Researcher: The target is intraflagellar transport protein 56-like protein, from Bilateria, possibly a single domain: MGQFFYSAKAFDLLEKIDTNPEYWEGKRGACCGLFQMIVAKKEPKEMIHEIFTLLRNSSNPQTEQIIKVMKNWGKENNVIV

The starting antibody Fv, numbered sequentially along each chain, is: VH: EVQLVESGGGLVQPGGSLRLSCATSGYSASGLYTHWVRQAPGKGLEWVASIDISSGSTNYNQRFKGRFTISLDKSKRTAYLQMNSLRAEDTAVYYCASGFFSPFKYWGQGTLVTVSS VL: DIQMTQSPSSLSASVGDRVTITCRASQSVSRFGLVYLHWYQQKPGKAPKVLISYASYLYSGVPSRFSGSGSGTDFTLTISSLQPEDFATYYCQHERGGLYTFGQGTKVEIK

Modelled complex:
């Protein structure tokens, strides 16, 4: 389990308790880092589902756009469908 | 593949205006943001502004507040930097860059802006 | 805003030397074990490229002689055995709240 995944879970928990924008920003960044590890083939492709779950726990309007960008970027880099 | 190409640089007199363009090829500009970063001759990198390519939401280095405006034309996949009230110290190579917030994975080759009488 | 200060501003070293460049933040930038701090290399006349992300993660395609470390306020980029192609200026960068700050750069020259 990578540092990015555990950090993303920590921010996710904190965001549930308090709507501080820094917790969303932290979760978003940790998910981005985990995604970069998937693209680099240092994390399993299946971790993408954990990323989407963590992002969708927020009601942030940016959530679905991030997921769309990740899907497009993954396709361009031949790491996800 | 993602490529970014800046254009619109050139010679301009102090007090003048110039609009830079950053054309992106490849899917969705590869990230959530387009950034402008400048570098004066012999000097370091300085972040100027960012725009969220989906929402159009912007962030600025306060140093340029009121003088520089970032904007986006989604249909052309092109970001712009409108620079007004230009000064000699604005002379720099202007890069556009892209990535998931950070790091800036993709960079253009830069466009030179010279502000001189 | 968080200020990023690099040292030294420049250095001269020989091929094969171990080179260490530091980046200091004006306040802690670590958040739950992550640091939104990145290192870039820029060669003369070229755009920057990413070397290290999140303080310590080697970016794809970057030679293993590059490494990054640090936490809190103090960060280092290390080149374990300097090569002729490593002549460049190196920048750290921090992001917070959609705002970005570069260090002022460290120029590495061969003696």
């Amino acid at each position: 389990m990578g540092q990015f995944f555990y950090s993303a879970k920590a921010f996710d928990l904190l965001e549930k308790i308090d709507t501080n924008p820094e917790y969303w920003e932290g979760k978003r960044g940790a998910c981005c880092g985990l995604f970069q590890m998937i693209v680099a083939k240092k994390e399993p492709k299946e971790m993408i589902h954990e990323i989407f779950t963590l992002l969708r726990n927020s009601s942030n309007p940016q959530t679905e756009q991030i997921i769309k960008v990740m899907k497009n970027w993954g396709k361009e880099n031949n790491v996800i469908v | 593949e993602v490529q970014l190409v800046e254009s619109g640089g050139g010679l301009v007199q102090p007090g003048g205006s110039l609009r830079l363009s950053c054309a992106t090829s490849g899917y969705s500009a590869s990230g959530l943001y387009t950034h402008w970063v400048r570098q004066a001759p012999g000097k370091g990198l300085e972040w100027v502004a960012s725009i969220d390519i989906s929402s159009g939401s912007t962030n600025y280095n306060q140093r340029f507040k009121g003088r520089f405006t970032i904007s986006l034309d989604k249909s052309k996949r092109t970001a712009y930097l409108q620079m007004n009230s230009l000064r000699a110290e604005d002379t720099a190579v202007y890069y556009c860059a892209s990535g998931f917030f950070s790091p800036f994975k993709y960079w253009g080759q830069g466009t030179l802006v010279t502000v001189s009488s | 805003d968080i200020q990023m200060t690099q040292s030294p501003s420049s250095l001269s070293a020989s091929v094969g030397d171990r080179v260490t460049i530091t980046c200091r933040a004006s306040q802690s930038v670590s958040r739950f074990g992550l640091v939104y701090l990145h290192w870039y290399q820029q060669k003369p006349g070229k755009a920057p490229k990413v070397l290290i992300s999140y303080a310590s993660y080697l970016y794809s395609g970057v030679p293993s002689r590059f490494s990054g470390s640090g936490s809190g306020t103090d960060f280092t980029l290390t080149i374990s055995s300097l090569q002729p192609e490593d002549f460049a200026t190196y920048y750290c960068q921090h992001e917070r709240g959609g705002l970005y700050t570069f260090g002022q750069g460290t120029k590495v020259e061969i003696k």

Modeller: All structures and binding effects here are computed rather than measured, and may be mistaken.

Researcher: Rate the first step, VH S30Y + VL Y54F + VL R96N: helps, hurts, or neutral?

Modeller: It hurts predicted binding. VL Y54 starts against target F4 and G33, hydrogen-bonding to the target G29 backbone, and phenylalanine lacks the hydroxyl for that bond. VH S30 only grazes target W73, and VL R96 has no steady partner. The variant has no reliable pose, so the hydroxyl is only a suspect.

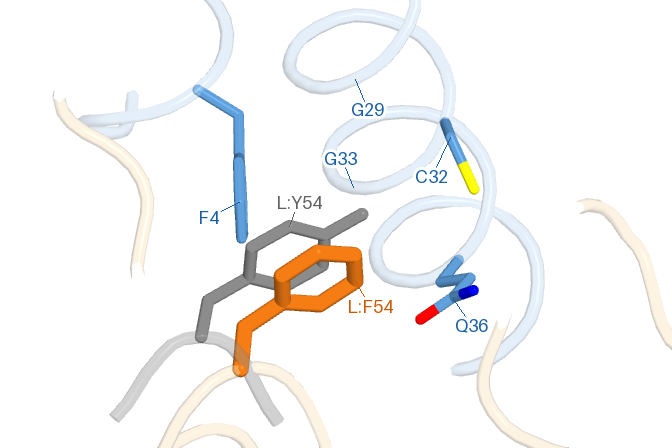
VL Y54F, with the old side chain gray, the new one orange, and target residues including F4, G29 and G33 blue. In every panel, a dashed line is a polar contact in that particular model; some don't hold up in repeat predictions, and the text doesn't count them.

Researcher: Tell me if VH F100N + VL F32M + VL Y57N compromises binding.

Modeller: No, predicted binding is about the same, and the starting design stays. VH F100 lies against target C32, F35, V69, M70 and W73, whereas asparagine just reaches V69. VL M32 keeps the old contacts and adds target A10, while VL N57 trades packing against target F4 and M37 for a hydrogen bond to Q36. The VH F101 backbone also bonds to target Q36, so these gains may offset the lost hydrophobic contact.

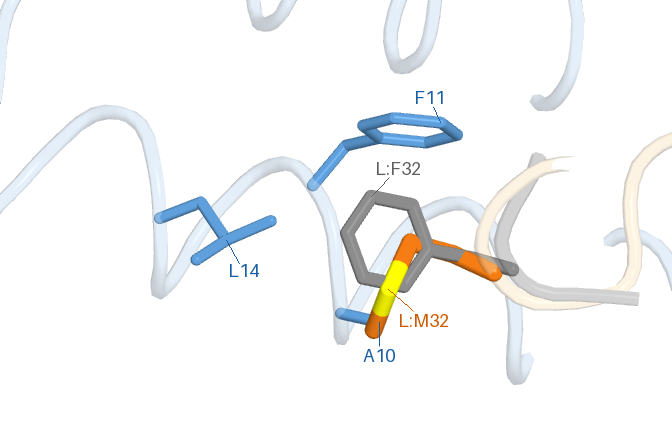
VL F32M beside target A10, F11 and L14.

Researcher: Give a verdict on VH S30G + VH Y33W + VL Y57K: tighter, looser, or same binding?

Modeller: Much looser, by prediction. Tryptophan removes the hydroxyl of VH Y33, which hydrogen-bonds to target Q62, and lysine puts a charge where VL Y57 meets the hydrophobic target F4 and M37. Either could matter more than the faint touch of VH S30 on target W73, but no dependable pose shows it.

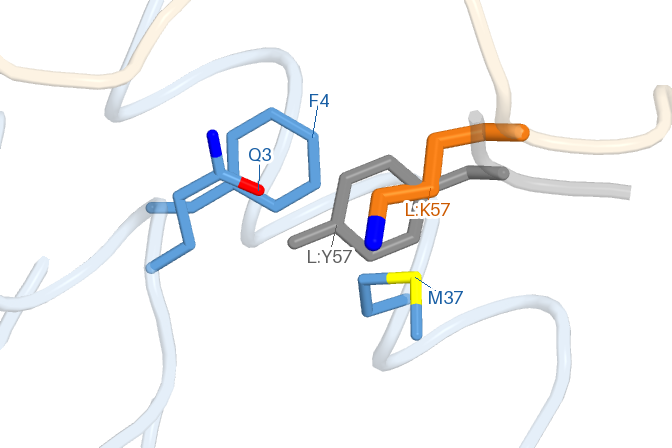
VL Y57K near target Q3, F4 and M37.

Researcher: Rate VH F100M + VL G33L + VL Y54V: helps, hurts, or neutral?

Modeller: It hurts badly in the model. Aromatic rings disappear from VH 100, beside target F35 and W73, and from VL 54, beside target F4. Leucine also adds bulk where the VL G33 backbone bonds to target Q3. The new placement is uncertain, and these effects cannot be separated.

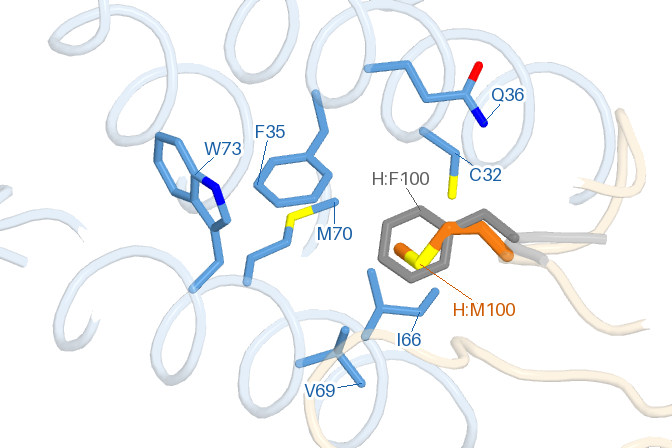
VH F100M among target C32, F35, V69, M70 and W73.

Researcher: Tell me if VH S28R + VH S54I + VH F101Y compromises binding.

Modeller: It doesn't; predicted binding is far stronger, making this the best design so far. VH S54 meets only target Q65, but isoleucine spans Q62, Q65 and I66, plausibly burying more helix surface. VH 101 shifts from target R28 and C32 to G29 and C32, while VH R28 loses serine's hydrogen bond to target N72. VH Y33 and D52 also leave target Q62 for target R28, forming a hydrogen bond and a salt bridge respectively. No single substitution can take the credit.

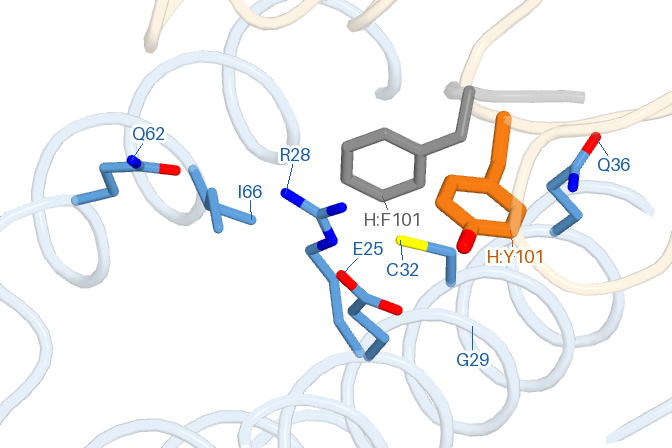
VH F101Y with target R28, G29, C32 and Q36.

Researcher: Your verdict on VH G31F + VH F100H + VH S102R: tighter, looser, or the same?

Modeller: Far looser than the best design so far, as predicted without a trustworthy pose. VH G31 sits close to target V69 and W73, and the VH S102 backbone bonds to target Q36, so large replacements may crowd both sites. Histidine also makes VH 100 more polar in mostly hydrophobic surroundings.

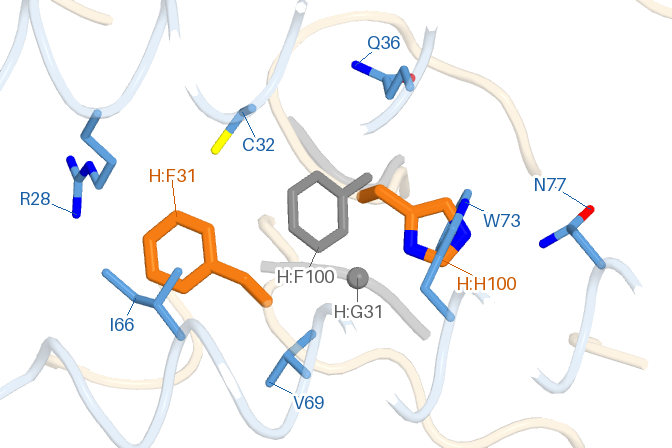
VH F100H and VH G31F laid onto the earlier pose, near target C32, Q36, V69 and W73.

Researcher: Does VH I54S + VH Y101I + VL R31W help, hurt, or do neither?

Modeller: It hurts predicted binding severely. VH 54 falls back to target Q65 alone, and VH I101 leaves target G29 and C32 for R28. VL W31 keeps target F11 and adds E22, E25 and G26, but loses arginine's backbone bond to S7. That new surface apparently cannot make up for the losses.

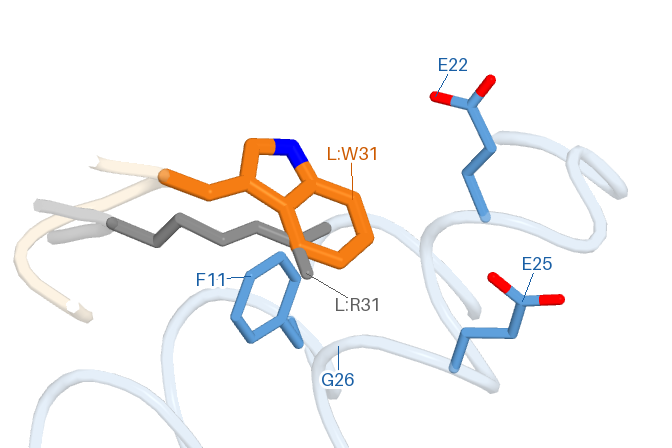
VL R31W beside target F11, E22, E25 and G26.

Researcher: Tell me if VH R28S + VH S102T + VL L34Q compromises binding.

Modeller: Yes, modelled binding weakens. VL Q34 retains leucine's contacts with target F4 and S7 but drops A30. VH S28 makes a backbone bond to target N72, which arginine only brushes, and VH T102 keeps the bond to target Q36. Losses elsewhere may contribute, including the bonds from VL R31 to target S7 and VL Y57 to target Q3.

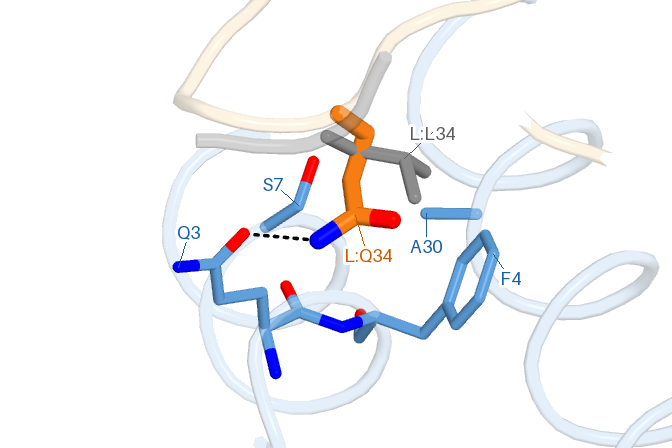
VL L34Q with target Q3, F4, S7 and A30.

Researcher: Give a verdict on VH S30N + VH Y101D + VL F32P: tighter, looser, or the same?

Modeller: Looser, in the prediction. VL F32 covers target Y6, S7, A10, F11 and L14, while proline hardly reaches F11. VH D101 holds target C32 but loses G29, and VH 30 swaps a faint touch on target W73 for one on V69. Losing the coverage of both rings is a likely cause.

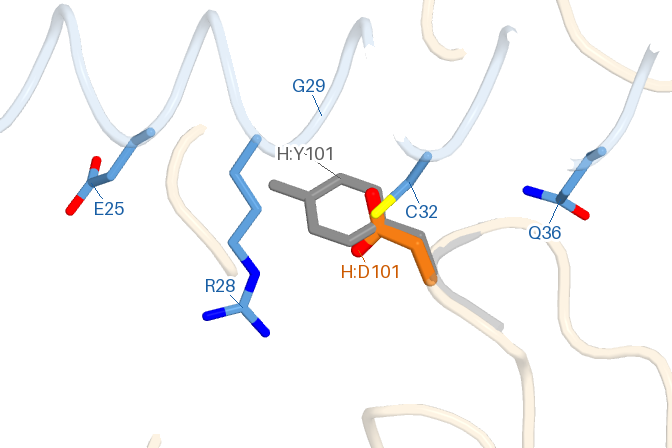
VH Y101D near target E25, R28, G29 and C32.

Researcher: Rate VH G31W + VH L32V + VH I54L: helps, hurts, or neutral?

Modeller: It hurts computed binding greatly. VH L32 rests on target V69, but the shorter valine finds no lasting contact. Neither does VH W31, where glycine skims target V69 and W73. VH L54 keeps isoleucine's partners, which suggests the trouble lies in CDR-H1.

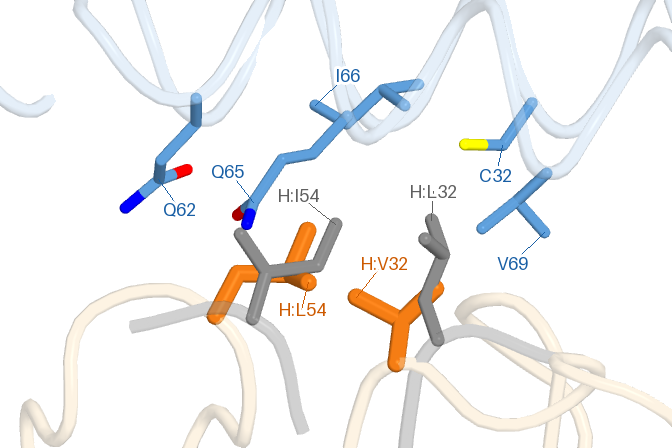
VH I54L and VH L32V with target Q62, Q65, I66 and V69.

Researcher: Does VH F100I + VH K105N + VL Y100W compromise binding?

Modeller: Yes, it is expected to. VH I100 keeps target C32, Q36 and W73 but loses F35, V69 and M70, presumably lacking the ring's reach. VH N105 stays on target W73 without lysine's hydrogen bond to N77. VL 100 makes no steady contact with either side chain.

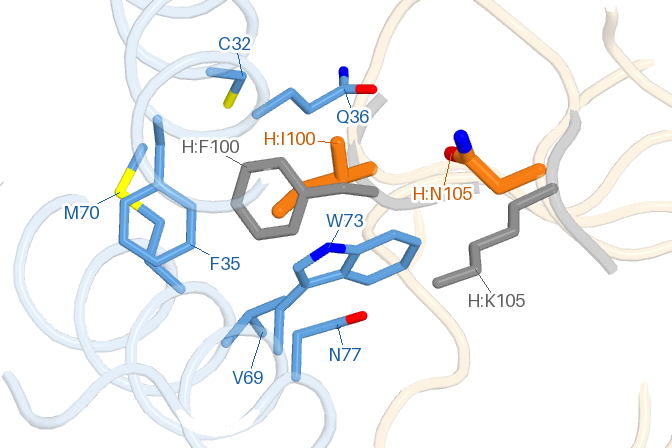
VH F100I and VH K105N near target F35, V69, M70, W73 and N77.

Researcher: Give a verdict on VH P103F + VH K105N + VL L34Q: tighter, looser, or the same?

Modeller: Tighter by prediction, and it becomes the best design so far. VH F103 lies against target Q36, which proline scarcely meets, and the backbone bond to that glutamine passes from VH S102 to VH Y101. VH Y101 also gains target G33, and VL Y36 gains target F4. Meanwhile VH N105 loses target N77, and VL Q34 keeps only target F4. Both of those substitutions appear in earlier losing steps, so VH F103 is the likeliest contributor, though it is never tested alone.

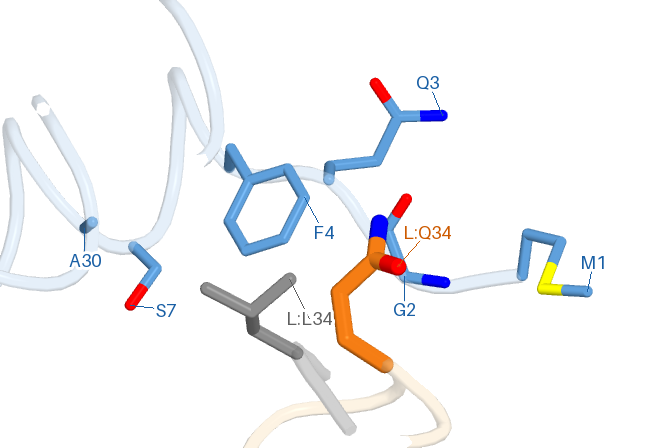
VL L34Q beside target Q3, F4, S7 and A30.

Researcher: Rate VH R28L + VH S30G + VL V35T: helps, hurts, or neutral?

Modeller: It helps predicted binding, and all three carry forward. VH R28, by now resting on target E76, gives way to a leucine against target K68 and N72, where it may suit the nonpolar part of the lysine. VH 30 remains marginal, and VL 35 has no steady contact before or after. Elsewhere, the VH E1 backbone bonds to target E76, VH Y106 bonds to target W73, and VH Y101 settles against target Q36, so some benefit may be indirect.

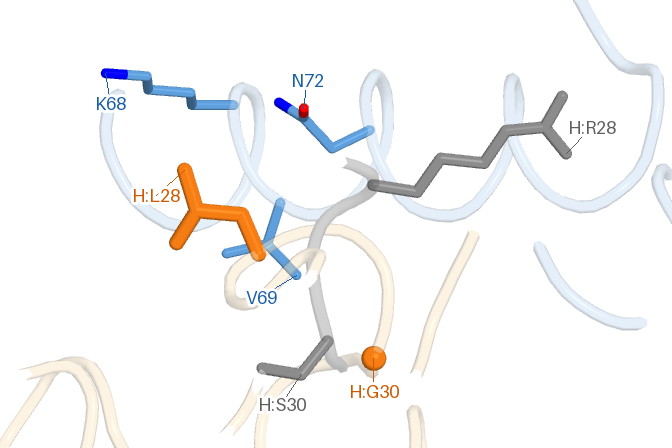
VH R28L and VH S30G near target K68, V69 and N72, with the old binder laid onto the new pose.

Researcher: Tell me if VH L28S + VH S57T + VL Y100W compromises binding.

Modeller: Yes, severely in the model. VH S28 gives up target K68, keeps N72, and adds W73 and a backbone bond to E76. Its neighbours rearrange, with VH Y27 gaining target E76 as VH V2 and A29 lose it. Neither VH 57 nor VL 100 steadily meets the target before or after, which points to the lost leucine without proving it.

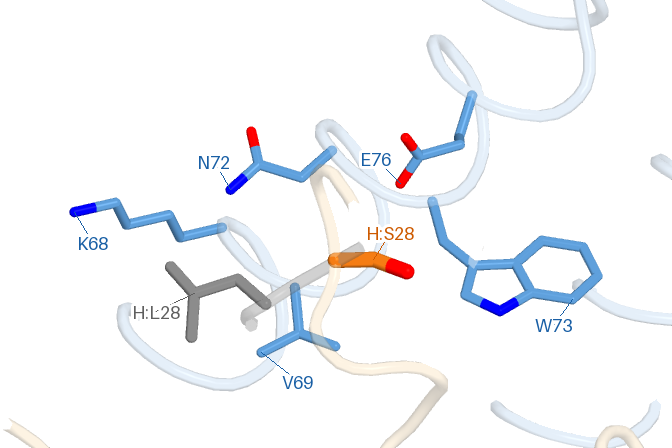
VH L28S among target K68, N72, W73 and E76.

Researcher: Your verdict on VH G31I + VL Y36L + VL E95Y: tighter, looser, or the same?

Modeller: Much looser, with a different predicted pose. VH I31 presses on target V69, which glycine only skirts. VL L36 loses tyrosine's contact with target F4, and VL 95 goes from no steady partner to grazing target E22. Every step that enlarges VH G31 fares far worse, hinting that the loop needs glycine's size or flexibility, although other substitutions always come along.

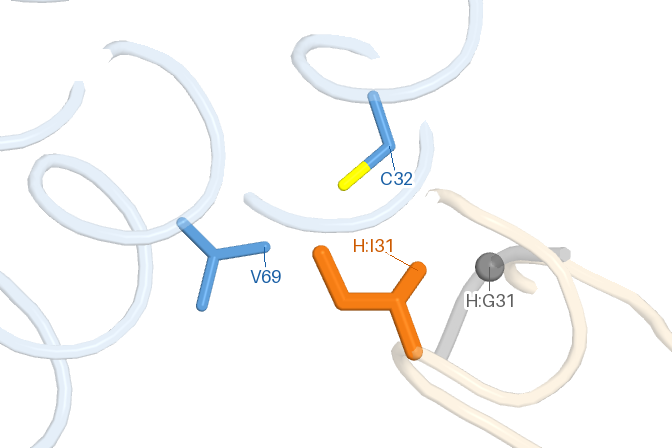
VH G31I beside target C32 and V69, with the old binder laid onto the new pose.

Researcher: Rate VH Y101G + VL F32W + VL G33P: helps, hurts, or neutral?

Modeller: It hurts modelled binding. VH G101 preserves the backbone bond to target Q36 but loses tyrosine's packing across G29, C32, G33 and Q36. The target's glycines probably leave room for a ring to lie close to that helix. VL W32 keeps target S7 but loses F11. VL P33 extends a faint touch on target Q3 into packing against Q3, F4 and S7, apparently too little to compensate.

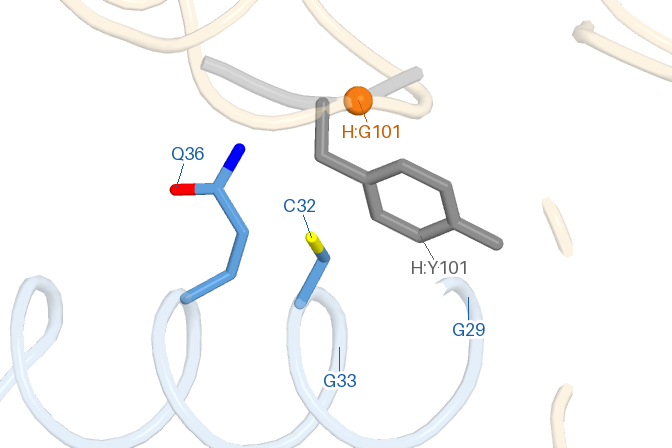
VH Y101G with target G29, C32, G33 and Q36.

Researcher: Does VH L28W + VH L32E + VH Y101N compromise binding?

Modeller: Yes, predicted binding falls steeply, and no clear pose emerges. VH L32 sits on target I66 and V69, where burying a glutamate would probably be costly. The step also removes the VH 101 ring from beside target G29 and G33, and replaces the leucine on target K68 and N72 with something much bulkier.

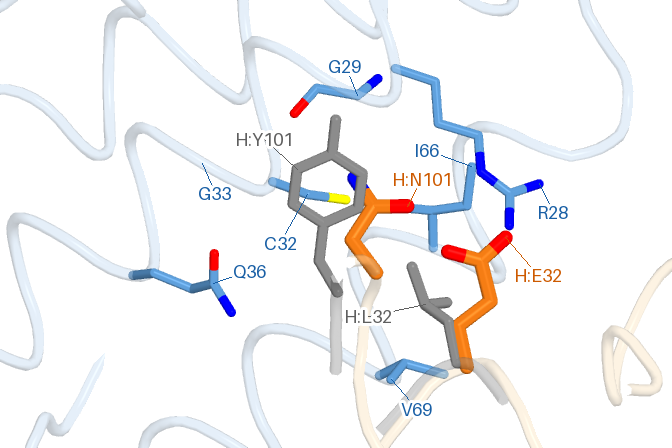
VH L32E and VH Y101N laid onto the earlier pose, near target G29, G33, I66 and V69.

Researcher: Give a verdict on VH L28Y + VH Y33W + VL Y57K: tighter, looser, or the same?

Modeller: Looser, by prediction. VH Y28 only brushes target V69 and N72, losing leucine's fit against K68 and N72. VH W33 loses tyrosine's hydrogen bond to target R28. VL K57 still lies against target M37 and K42, so the VH changes seem the likelier causes.

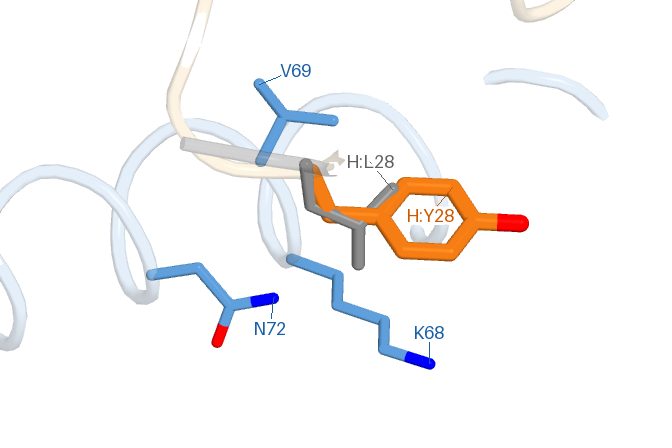
VH L28Y near target K68, V69 and N72.

Researcher: Which design is best overall?

Modeller: The one from step 13, with a confidently modelled interface and far better predicted binding than the start. It carries VH S28L + S30G + S54I + F101Y + P103F + K105N and VL L34Q + V35T: VH: EVQLVESGGGLVQPGGSLRLSCATSGYLAGGLYTHWVRQAPGKGLEWVASIDIISGSTNYNQRFKGRFTISLDKSKRTAYLQMNSLRAEDTAVYYCASGFYSFFNYWGQGTLVTVSS VL: DIQMTQSPSSLSASVGDRVTITCRASQSVSRFGQTYLHWYQQKPGKAPKVLISYASYLYSGVPSRFSGSGSGTDFTLTISSLQPEDFATYYCQHERGGLYTFGQGTKVEIK

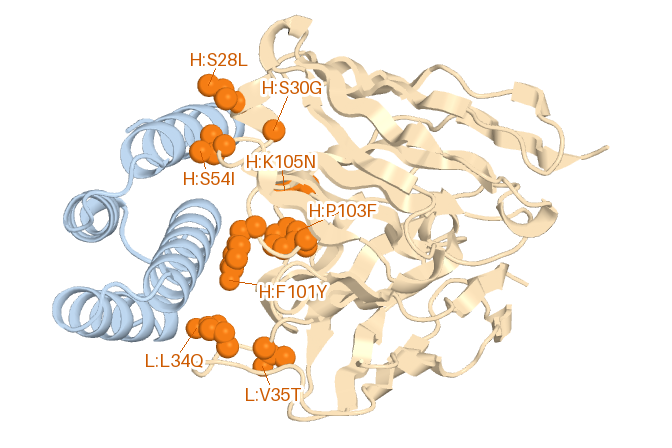
The final complex, with the target pale blue, the binder pale orange, and side chains that differ from the start as orange spheres.

Researcher: What does this target want from a binder?

Modeller: The predictions favor aromatic rings in CDR-H3: VH F100 against target F35, V69, M70 and W73, and VH Y101 over target G29, C32 and G33. The first is not indispensable, since asparagine is tolerated in one combination. Aliphatic side chains are favored along the target helix from Q62 to N72, with leucine at VH 28 and 32 and isoleucine at VH 54. VL adds more rings: F32 on target F11, Y36 and Y54 on target F4, and Y57 on target M37.

Around that packing, the favored polar pairings are VH Y33 and D52 with target R28, the VH Y101 backbone and VL Y54 with target Q36, and VH Y106 with target W73 and N77.

The predictions argue against bulk at VH 31, a shorter or charged side chain at VH 32, tryptophan at VH 33, and removing the ring at VH 101. Every step combines substitutions, so each of these preferences remains an inference.